# Designing a nanobody against a DUF4283 protein

The target is a DUF4283 domain-containing protein from Brassicaceae, possibly just one domain of it: MNRKFSTAEKGKGIDQPVEPTRATRVRVPHFDPAELVHNHDLMLIGRITNPKIQKMWALLPFLADHWKVSSRPVCADMGHERFQYQFACEEDIQLIMANRPYHFAHWMVILQRWEPTVASPFPSQIPFWIKVHGVPSHLWSNAMLLSLASNIGHFESSEIITSSARVRVMINGLKPLIISSTLEFSTGDEVKAELVYERLEIHCSLCHMLDHDIKECPESEERQSHKYIENTQREDKC

The starting nanobody, numbered sequentially rather than by an antibody scheme: QVQLQESGGGLVQAGGSLRLSCAASGSNLSNDALGWYRQAPGKQREFVAISAPGFPYSAGSVKGRFTISRDNAKNTVYLQMNSLEPEDTAVYYCNVDTRYGQYWGQGTQVTVSA

In silico complex, binder last:
């Protein structure tokens, strides 16, 4: 008689999943996702930046109340600090996307159109208008703004008026904001530009992340811990 | 081990007012978001209001009638409910979401008679 693995014997030792995950691997047969992708054409995906304060059960109705669109969108908490909204028409989405960035409870909210990706950093992009300070006005050119914007994110547009030069840039909201740049002109002149983000809310003033303030900054704690250790050693010698 | 204790519910006539309280014990919640939900019979639980540091907000369905506030010294959050309507009849739950988990109170019944 061939020794057959009984269900109980397989389940007890040989075929059980690896204990830490209690999970399996499944191979999915090929299929064409095109229709499924199309069903998401009118969907926005968002991510909160501060889960301690920005609670989905309040954020979702807040944004829906805030947007004055033709019909109230259907919302869902997707877990992992992400959410979605399903809209009735493209015009509503264009209005909402044009008025980014958004915030809730003084913290930034990331919002993008749905994309067929499995990448965990999605969504990550926030559009900002960035004013460029510290550059003399005779150096304000669209080429300078394009170069600056392309260095820090994805350029969308620029605006030069008598009193200001600014650029619209899609920024990675999961990384520290770049707050200054050194511009090197063809004349050999170097100018340090300060980058001022419009409609930016609470963020870390030390490391410039969007997910905490300076009181909770890991870099501040490391500096304080390092300084405290040095001071303690000096006091012992007294 | 946060414990939440609601009070202030009861029967009230339409147009009346009630003030709900949620007293927290077991932890200082001054830096946490606290909120109120309600659930009417046969309906899903509905967001009513949230108090986050520097940010009170009431849902659109009750905006202008309900105001959330907080007394950090007493570790207590309040819901002032004015201009009550029969549709506000529900069990009102206090909630806090901490780094140790999400905690709910037992609920307090609010009944608004016509």
């Amino acid at each position: 008689m061939n020794r057959k693995f009984s269900t109980a014997e397989k389940g007890k030792g040989i075929d059980q999943p690896v204990e830490p995950t209690r999970a399996t691997r499944v191979r999915v047969p090929h299929f064409d996702p095109a229709e499924l992708v199309h069903n998401h054409d009118l969907m926005l995906i968002g991510r909160i930046t501060n889960p301690k304060i920005q609670k989905m059960w309040a954020l979702l109705p807040f944004l829906a109340d805030h947007w004055k669109v033709s019909s109230r969108p259907v919302c869902a908490d997707m877990g992992h600090e992400r959410f979605q909204y399903q809209f009735a028409c493209e015009e509503d989405i264009q209005l909402i996307m044009a008025n980014r960035p958004y915030h809730f409870a003084h913290w930034m909210v990331i919002l993008q159109r749905w994309e067929p990706t499995v990448a965990s950093p999605f969504p990550s992009q926030i559009p900002f208008w960035i004013k460029v300070h510290g550059v003399p006005s005779h150096l304000w050119s669209n080429a300078m703004l394009l170069s600056l914007a392309s260095n820090i994110g994805h350029f969308e547009s620029s605006e030069i008026i008598t009193s200001s030069a600014r650029v619209r840039v899609m920024i990675n909201g999961l990384k520290p904001l770049i707050i200054s740049s050194t511009l090197e002109f063809s004349t050999g002149d170097e100018v340090k530009a300060e980058l001022v983000y419009e409609r930016l809310e609470i963020h870390c003033s030390l490391c410039h992340m969007l997910d905490h303030d300076i009181k909770e900054c890991p870099e501040s704690e490391e500096r304080q811990s390092h300084k405290y250790i040095e001071n303690t050693q000096r006091e012992d010698k007294c | 081990q946060v414990q939440l204790q609601e009070s202030g519910g009861g029967l009230v006539q339409a147009g009346g007012s009630l003030r709900l309280s949620c007293a927290a014990s077991g932890s200082n919640l001054s830096n946490d978001a606290l909120g109120w939900y309600r659930q009417a019979p046969g309906k899903q639980r509905e967001f009513v209001a949230i108090s986050a540091p520097g940010f009170p907000y009431s849902a659109g369905s009750v905006k202008g009638r309900f105001t959330i506030s907080r007394d950090n010294a007493k570790n207590t959050v309040y819901l002032q409910m004015n201009s009550l309507e029969p549709e506000d009849t529900a069990v009102y739950y206090c909630n806090v979401d901490t780094r140790y988990g999400q905690y709910w109170g037992q609920g307090t019944q609010v009944t608004v008679s016509a």

Every structure and every effect on binding described here is a computational prediction, not a measurement.

## Trial 1: G54H and Y57N

In the binder's CDR2, G54 makes a backbone hydrogen bond to target H106, while Y57 rests on target F62 and hydrogen-bonds to D65. Does the G54H/Y57N variant show enhanced affinity over the starting design, our first template?

No, predicted affinity is greatly diminished. The variant has no reliable placement on the target. Asparagine probably cannot replace the ring against F62, though histidine may share the blame.

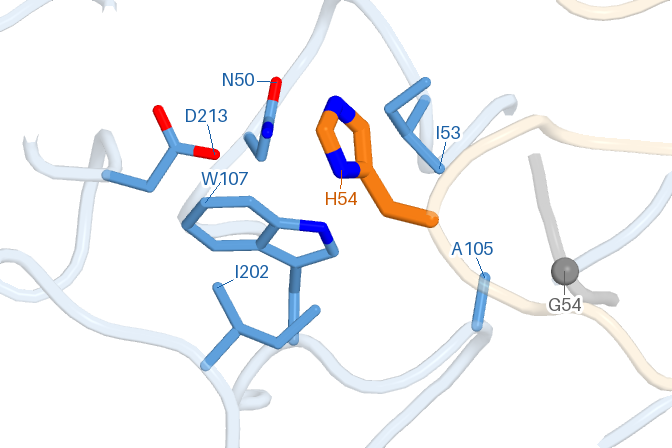
G54H overlaid on the template's pose near target A105, H106 and W107, with the old side chain gray, the new one orange and target residues blue. The close-ups each come from a single predicted structure, whose polar contacts are dashed; some don't hold up in repeat predictions, and the text doesn't count them.

## Trial 2: F55L and A59V

Binder F55 in CDR2 nestles against target F62, F104, A105 and H106, and binder A59 grazes D65. Would F55L with A59V outcompete the template?

No, it is predicted to lose badly. How it would dock is uncertain. Leucine may fill this aromatic patch less well than phenylalanine, but valine's effect cannot be separated out.

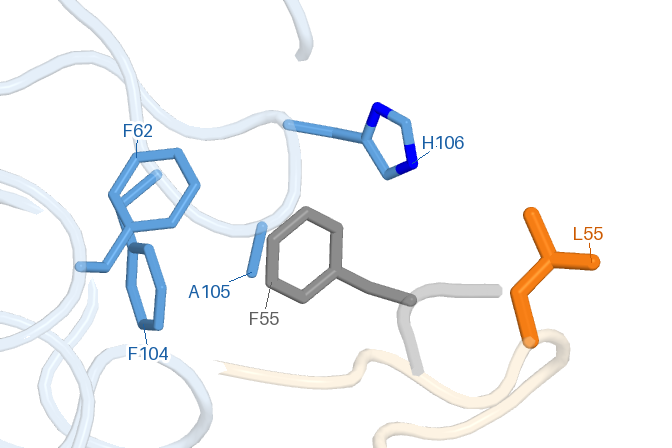
F55L overlaid on the template's pose, with target F62, F104, A105 and H106.

## Trial 3: I50L and A59G

Binder I50 in CDR2 lies against target K55, W57 and A58, while binder A59 sits at the edge of the interface. If we introduce I50L and A59G, should we expect improvement?

No, expect a decline. No dependable pose emerges. Leucine's different branching may fit poorly, or glycine may loosen the loop.

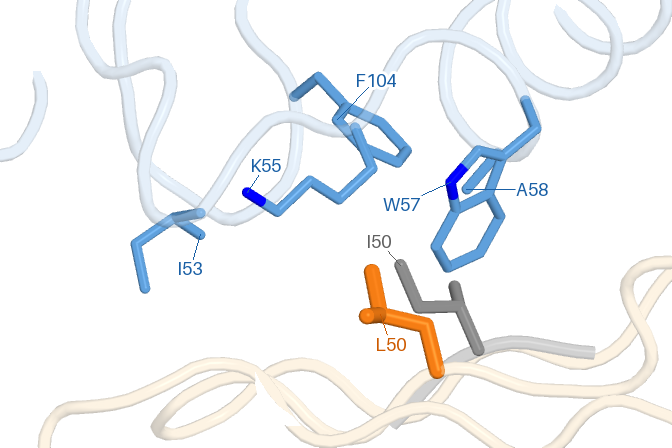
I50L beside target K55, W57 and A58.

## Trial 4: I50L and Y57F

Here the mutation at binder I50 is paired with removing the hydroxyl of binder Y57, its hydrogen-bonding link to target D65. What is the effect of I50L and Y57F on binding?

Strongly negative, by prediction. The pose is again unresolved. Both variants carrying I50L decline, which casts suspicion on leucine, and losing the hydroxyl may add to the cost.

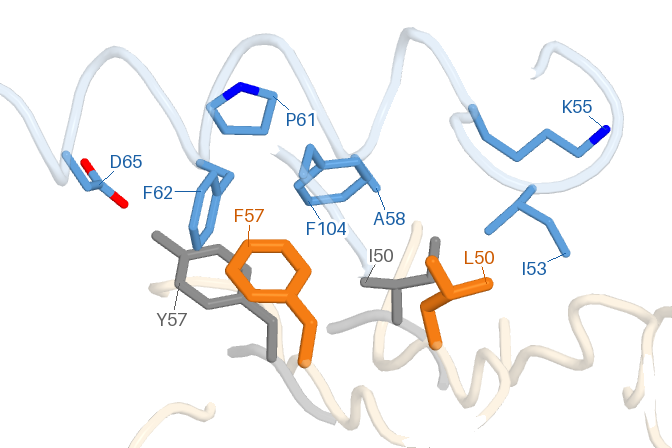
I50L and Y57F among target K55, A58, F62 and D65.

## Trial 5: G54I and N95F

Binder G54 meets target H106 through its backbone, and N95, at the base of CDR3, only brushes target W57. Do G54I and N95F enhance affinity?

No, computed affinity falls sharply. With no trustworthy pose, the cause is open: branched isoleucine may strain the CDR2 turn, or phenylalanine may crowd target W57.

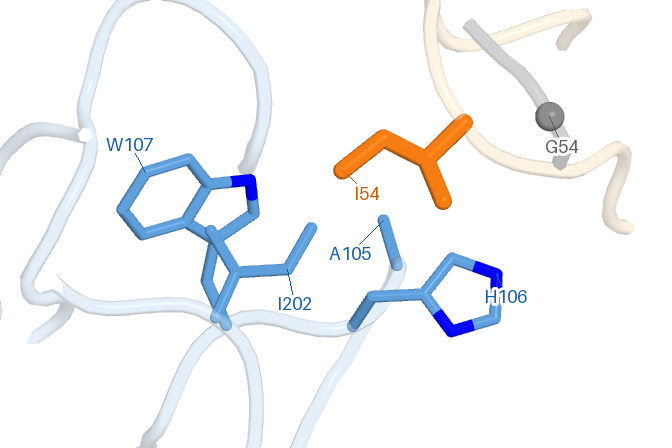
G54I overlaid on the template's pose near target A105, H106 and W107.

## Trial 6: P56T and Q102E

Binder P56 in CDR2 has no lasting contact with the target, and Q102 in CDR3 skims target W57. Would P56T with Q102E outcompete the template?

Yes, the prediction is that it would, and both mutations enter the template. Neither new residue holds a steady contact, and binder F55 stops touching target H106, so the contacts do not explain the gain.

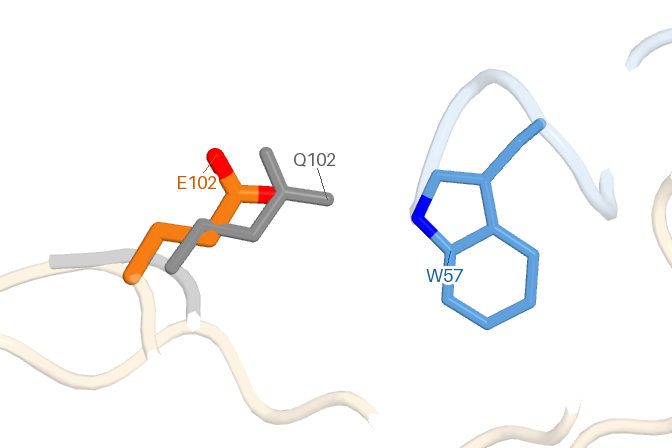
Q102E near target W57.

## Trial 7: G54D and Y57W

Binder G54 still bonds to target H106, and binder Y57 still engages target F62 and D65. Should we expect G54D and Y57W to improve the binder?

Yes, improvement is expected, and this becomes the template. Binder D54 keeps the backbone bond to H106, so glycine is not essential there. The binder's new tryptophan gives up the hydrogen bond but spreads over target P61, F62 and D65. Broader packing may compensate, although either mutation could supply the gain.

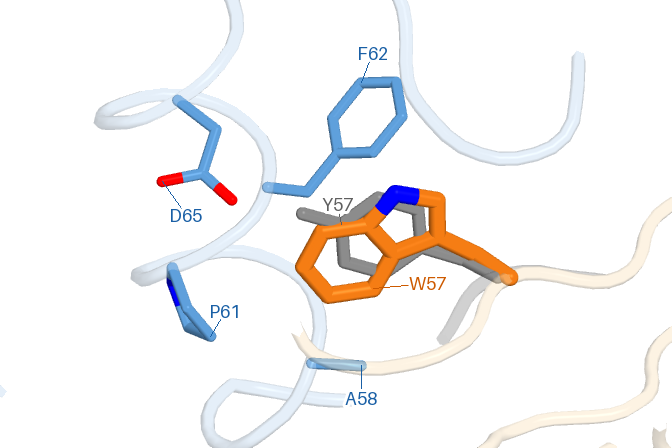
Y57W with target A58, P61, F62 and D65.

## Trial 8: N31D and A52W

Binder N31 in CDR1 lightly touches target K52 and I53, and binder A52 in CDR2 just reaches I53. What do N31D and A52W do to binding?

The predicted effect is strongly negative. The binder finds no convincing placement. An acid near a lysine seems reasonable, so tryptophan's bulk is the likelier culprit, though it is not tested alone.

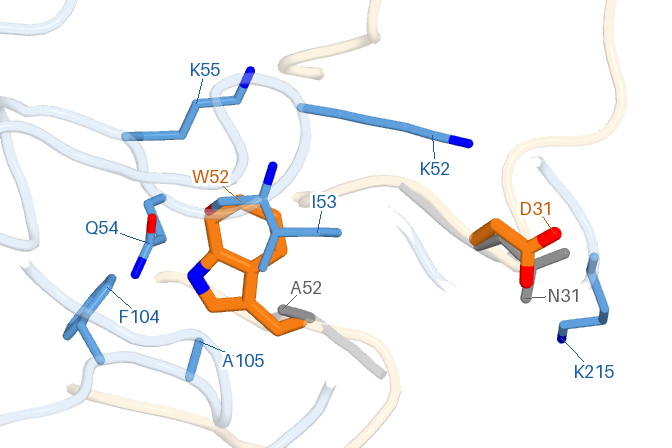
A52W and N31D overlaid on the template's pose near target K52, I53 and K55.

## Trial 9: W57R and N95M

The binder's W57 covers target P61, F62 and D65, while binder N95 grazes the target's own W57. Does the W57R/N95M variant show enhanced affinity?

No, modelled affinity is much diminished. Its pose is uncertain. Arginine could in principle pair with D65, but it probably replaces an aromatic ring poorly, and flexible methionine may also contribute.

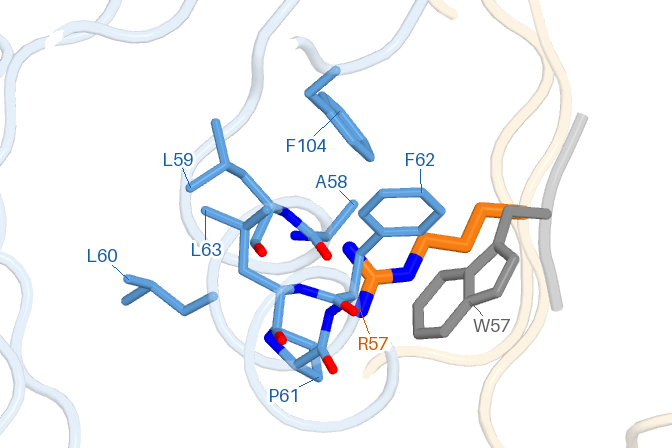
W57R overlaid on the template's pose near target A58, P61 and F62.

## Trial 10: I50F and D97N

Binder I50 now contacts target K55 and A58. Binder D97 in CDR3 holds K55 by a salt bridge and a backbone hydrogen bond. Would I50F with D97N outcompete the template?

Plausibly not; they are predicted to be evenly matched, so the template stays. In a shifted pose, binder F50 reaches target W57, A58 and F104, and N97 hydrogen-bonds to K55 and the backbone of K52. Binder E102 gains a hydrogen bond to target W57 as Y37 loses one. The salt bridge from binder D32 to target K52 also goes, as does P53's contact with target I53. Gains and losses appear to cancel.

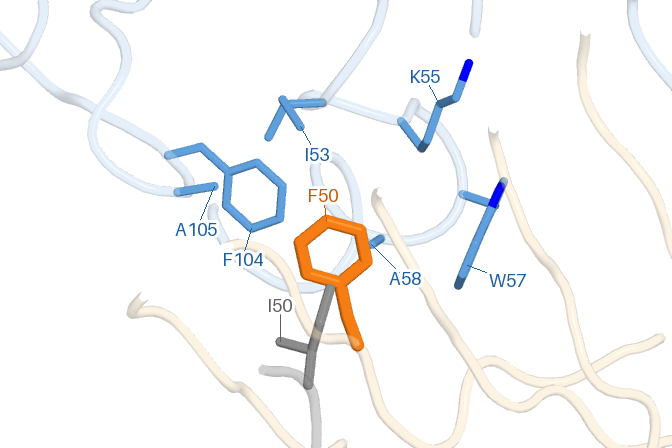
I50F among target K55, W57, A58 and F104.

## Trial 11: D32G and A33M

In CDR1, binder D32 forms a salt bridge with target K52, and A33 tucks against target I53 and K55. If we introduce D32G and A33M, should we expect improvement?

No, expect a steep decline. No clear pose is found. Glycine removes the charge pair and may slacken the loop, while methionine may overfill alanine's space.

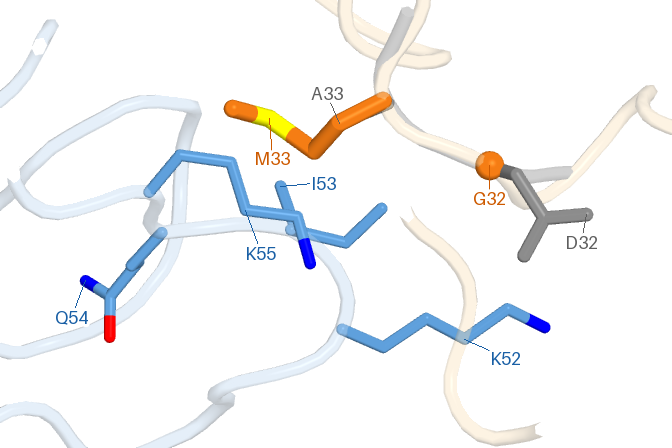
A33M and D32G overlaid on the template's pose near target K52, I53 and K55.

## Trial 12: N95L and Y100D

In CDR3, binder N95 makes only glancing contact with target W57, and Y100 has no steady partner. What is the effect of N95L and Y100D?

Positive, as computed, and both are carried forward. Binder L95 settles against target W57, while D100 makes no steady contact. The pose shifts: binder Y37 now hydrogen-bonds to that tryptophan's backbone, F47 gains target P61, and G60's backbone bonds to D65. Binder D32 and A33 let go of target K52 and I53, respectively. Since the variants with phenylalanine or methionine at 95 decline, leucine's shape may matter as much as its hydrophobicity, though each came with another mutation.

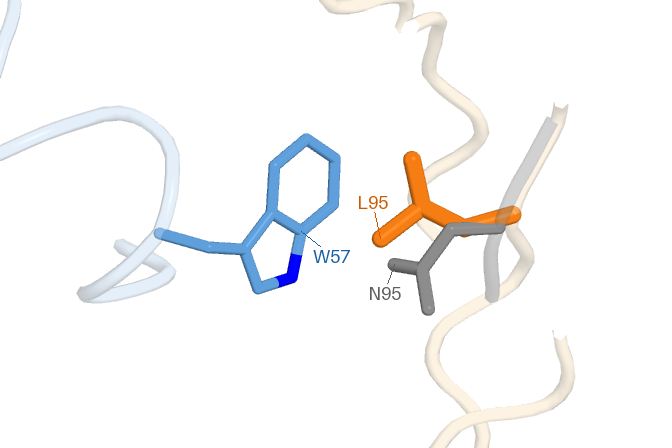
N95L beside target W57, with the previous binder overlaid on the new pose.

## Trial 13: W57Y and D97S

Binder W57 lies across target P61, F62 and D65. Binder D97 touches target K55 and W57, with a salt bridge to the first and a hydrogen bond to the second. Do W57Y and D97S enhance affinity?

Yes, predicted affinity is enhanced, and the template takes both. The restored tyrosine gives up P61 but recovers the hydrogen bond to D65. Binder S97 still leans on K55 and bonds to target W57. The salt bridge thus looks dispensable, perhaps because a small polar residue does enough without partly burying a charge.

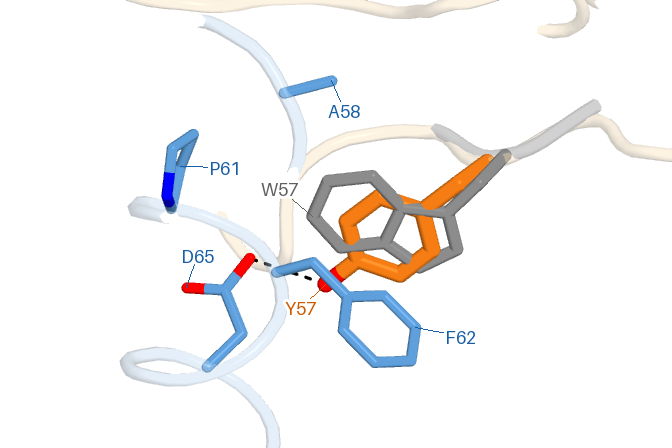
W57Y with target P61, F62 and D65.

## Trial 14: P53D and L95N

Binder P53 in CDR2 now has no steady target contact, while L95 presses on target W57. Would P53D with L95N outcompete the template?

No, it is predicted to lose by a wide margin. Binder N95 hardly reaches target W57, and D53 finds no partner. The pose moves, costing binder Y37 and S97 their hydrogen bonds to that tryptophan. Binder A52 gains target I53, and D54 trades its backbone bond to H106 for another hydrogen bond. The result supports leucine at 95, although losing proline may also disturb CDR2.

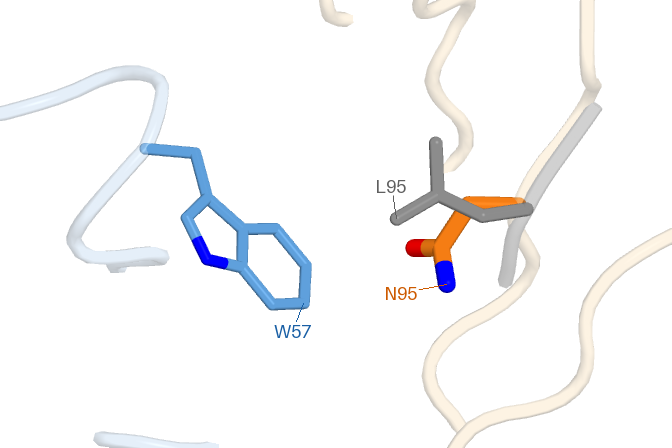
L95N beside target W57, with the previous binder overlaid on the new pose.

## What this target wants

The best design comes from trial 13 and carries G54D, P56T, N95L, D97S, Y100D and Q102E. It has a confidently modelled interface and is predicted to bind far better than the start.

Its sequence: QVQLQESGGGLVQAGGSLRLSCAASGSNLSNDALGWYRQAPGKQREFVAISAPDFTYSAGSVKGRFTISRDNAKNTVYLQMNSLEPEDTAVYYCLVSTRDGEYWGQGTQVTVSA

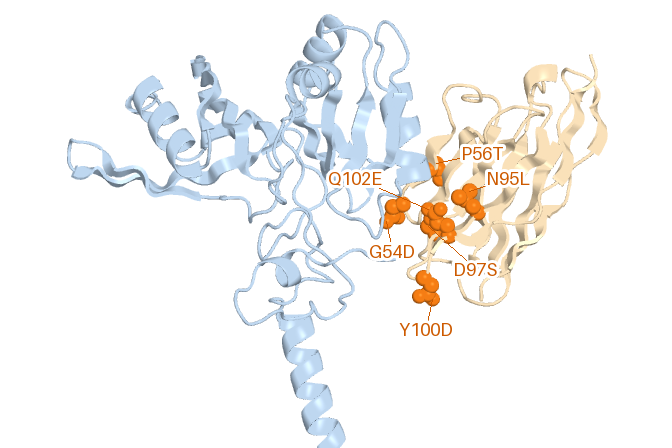
The final complex, with the target pale blue, the binder pale orange and side chains that differ from the start as orange spheres.

The predictions favor surrounding target W57 with hydrophobic side chains, here binder Y37, F47, I50 and L95, with hydrogen bonds from Y37 and S97. Target K55 appears content with small neighbors, binder A33 and S97, and no salt bridge.

Around target F62, they favor aromatics: binder F55, which also covers target F104 and A105, and tyrosine or tryptophan at binder 57. Backbone hydrogen bonds from binder D54 to target H106 and from binder G60 to target D65 complete the site.

They disfavor non-aromatic residues at binder 55 and 57, leucine at 50, a return to asparagine at 95, and added bulk at 33, 52 or 54 beyond the aspartate accepted at 54. Because all mutations come in pairs, each single-position preference remains an inference.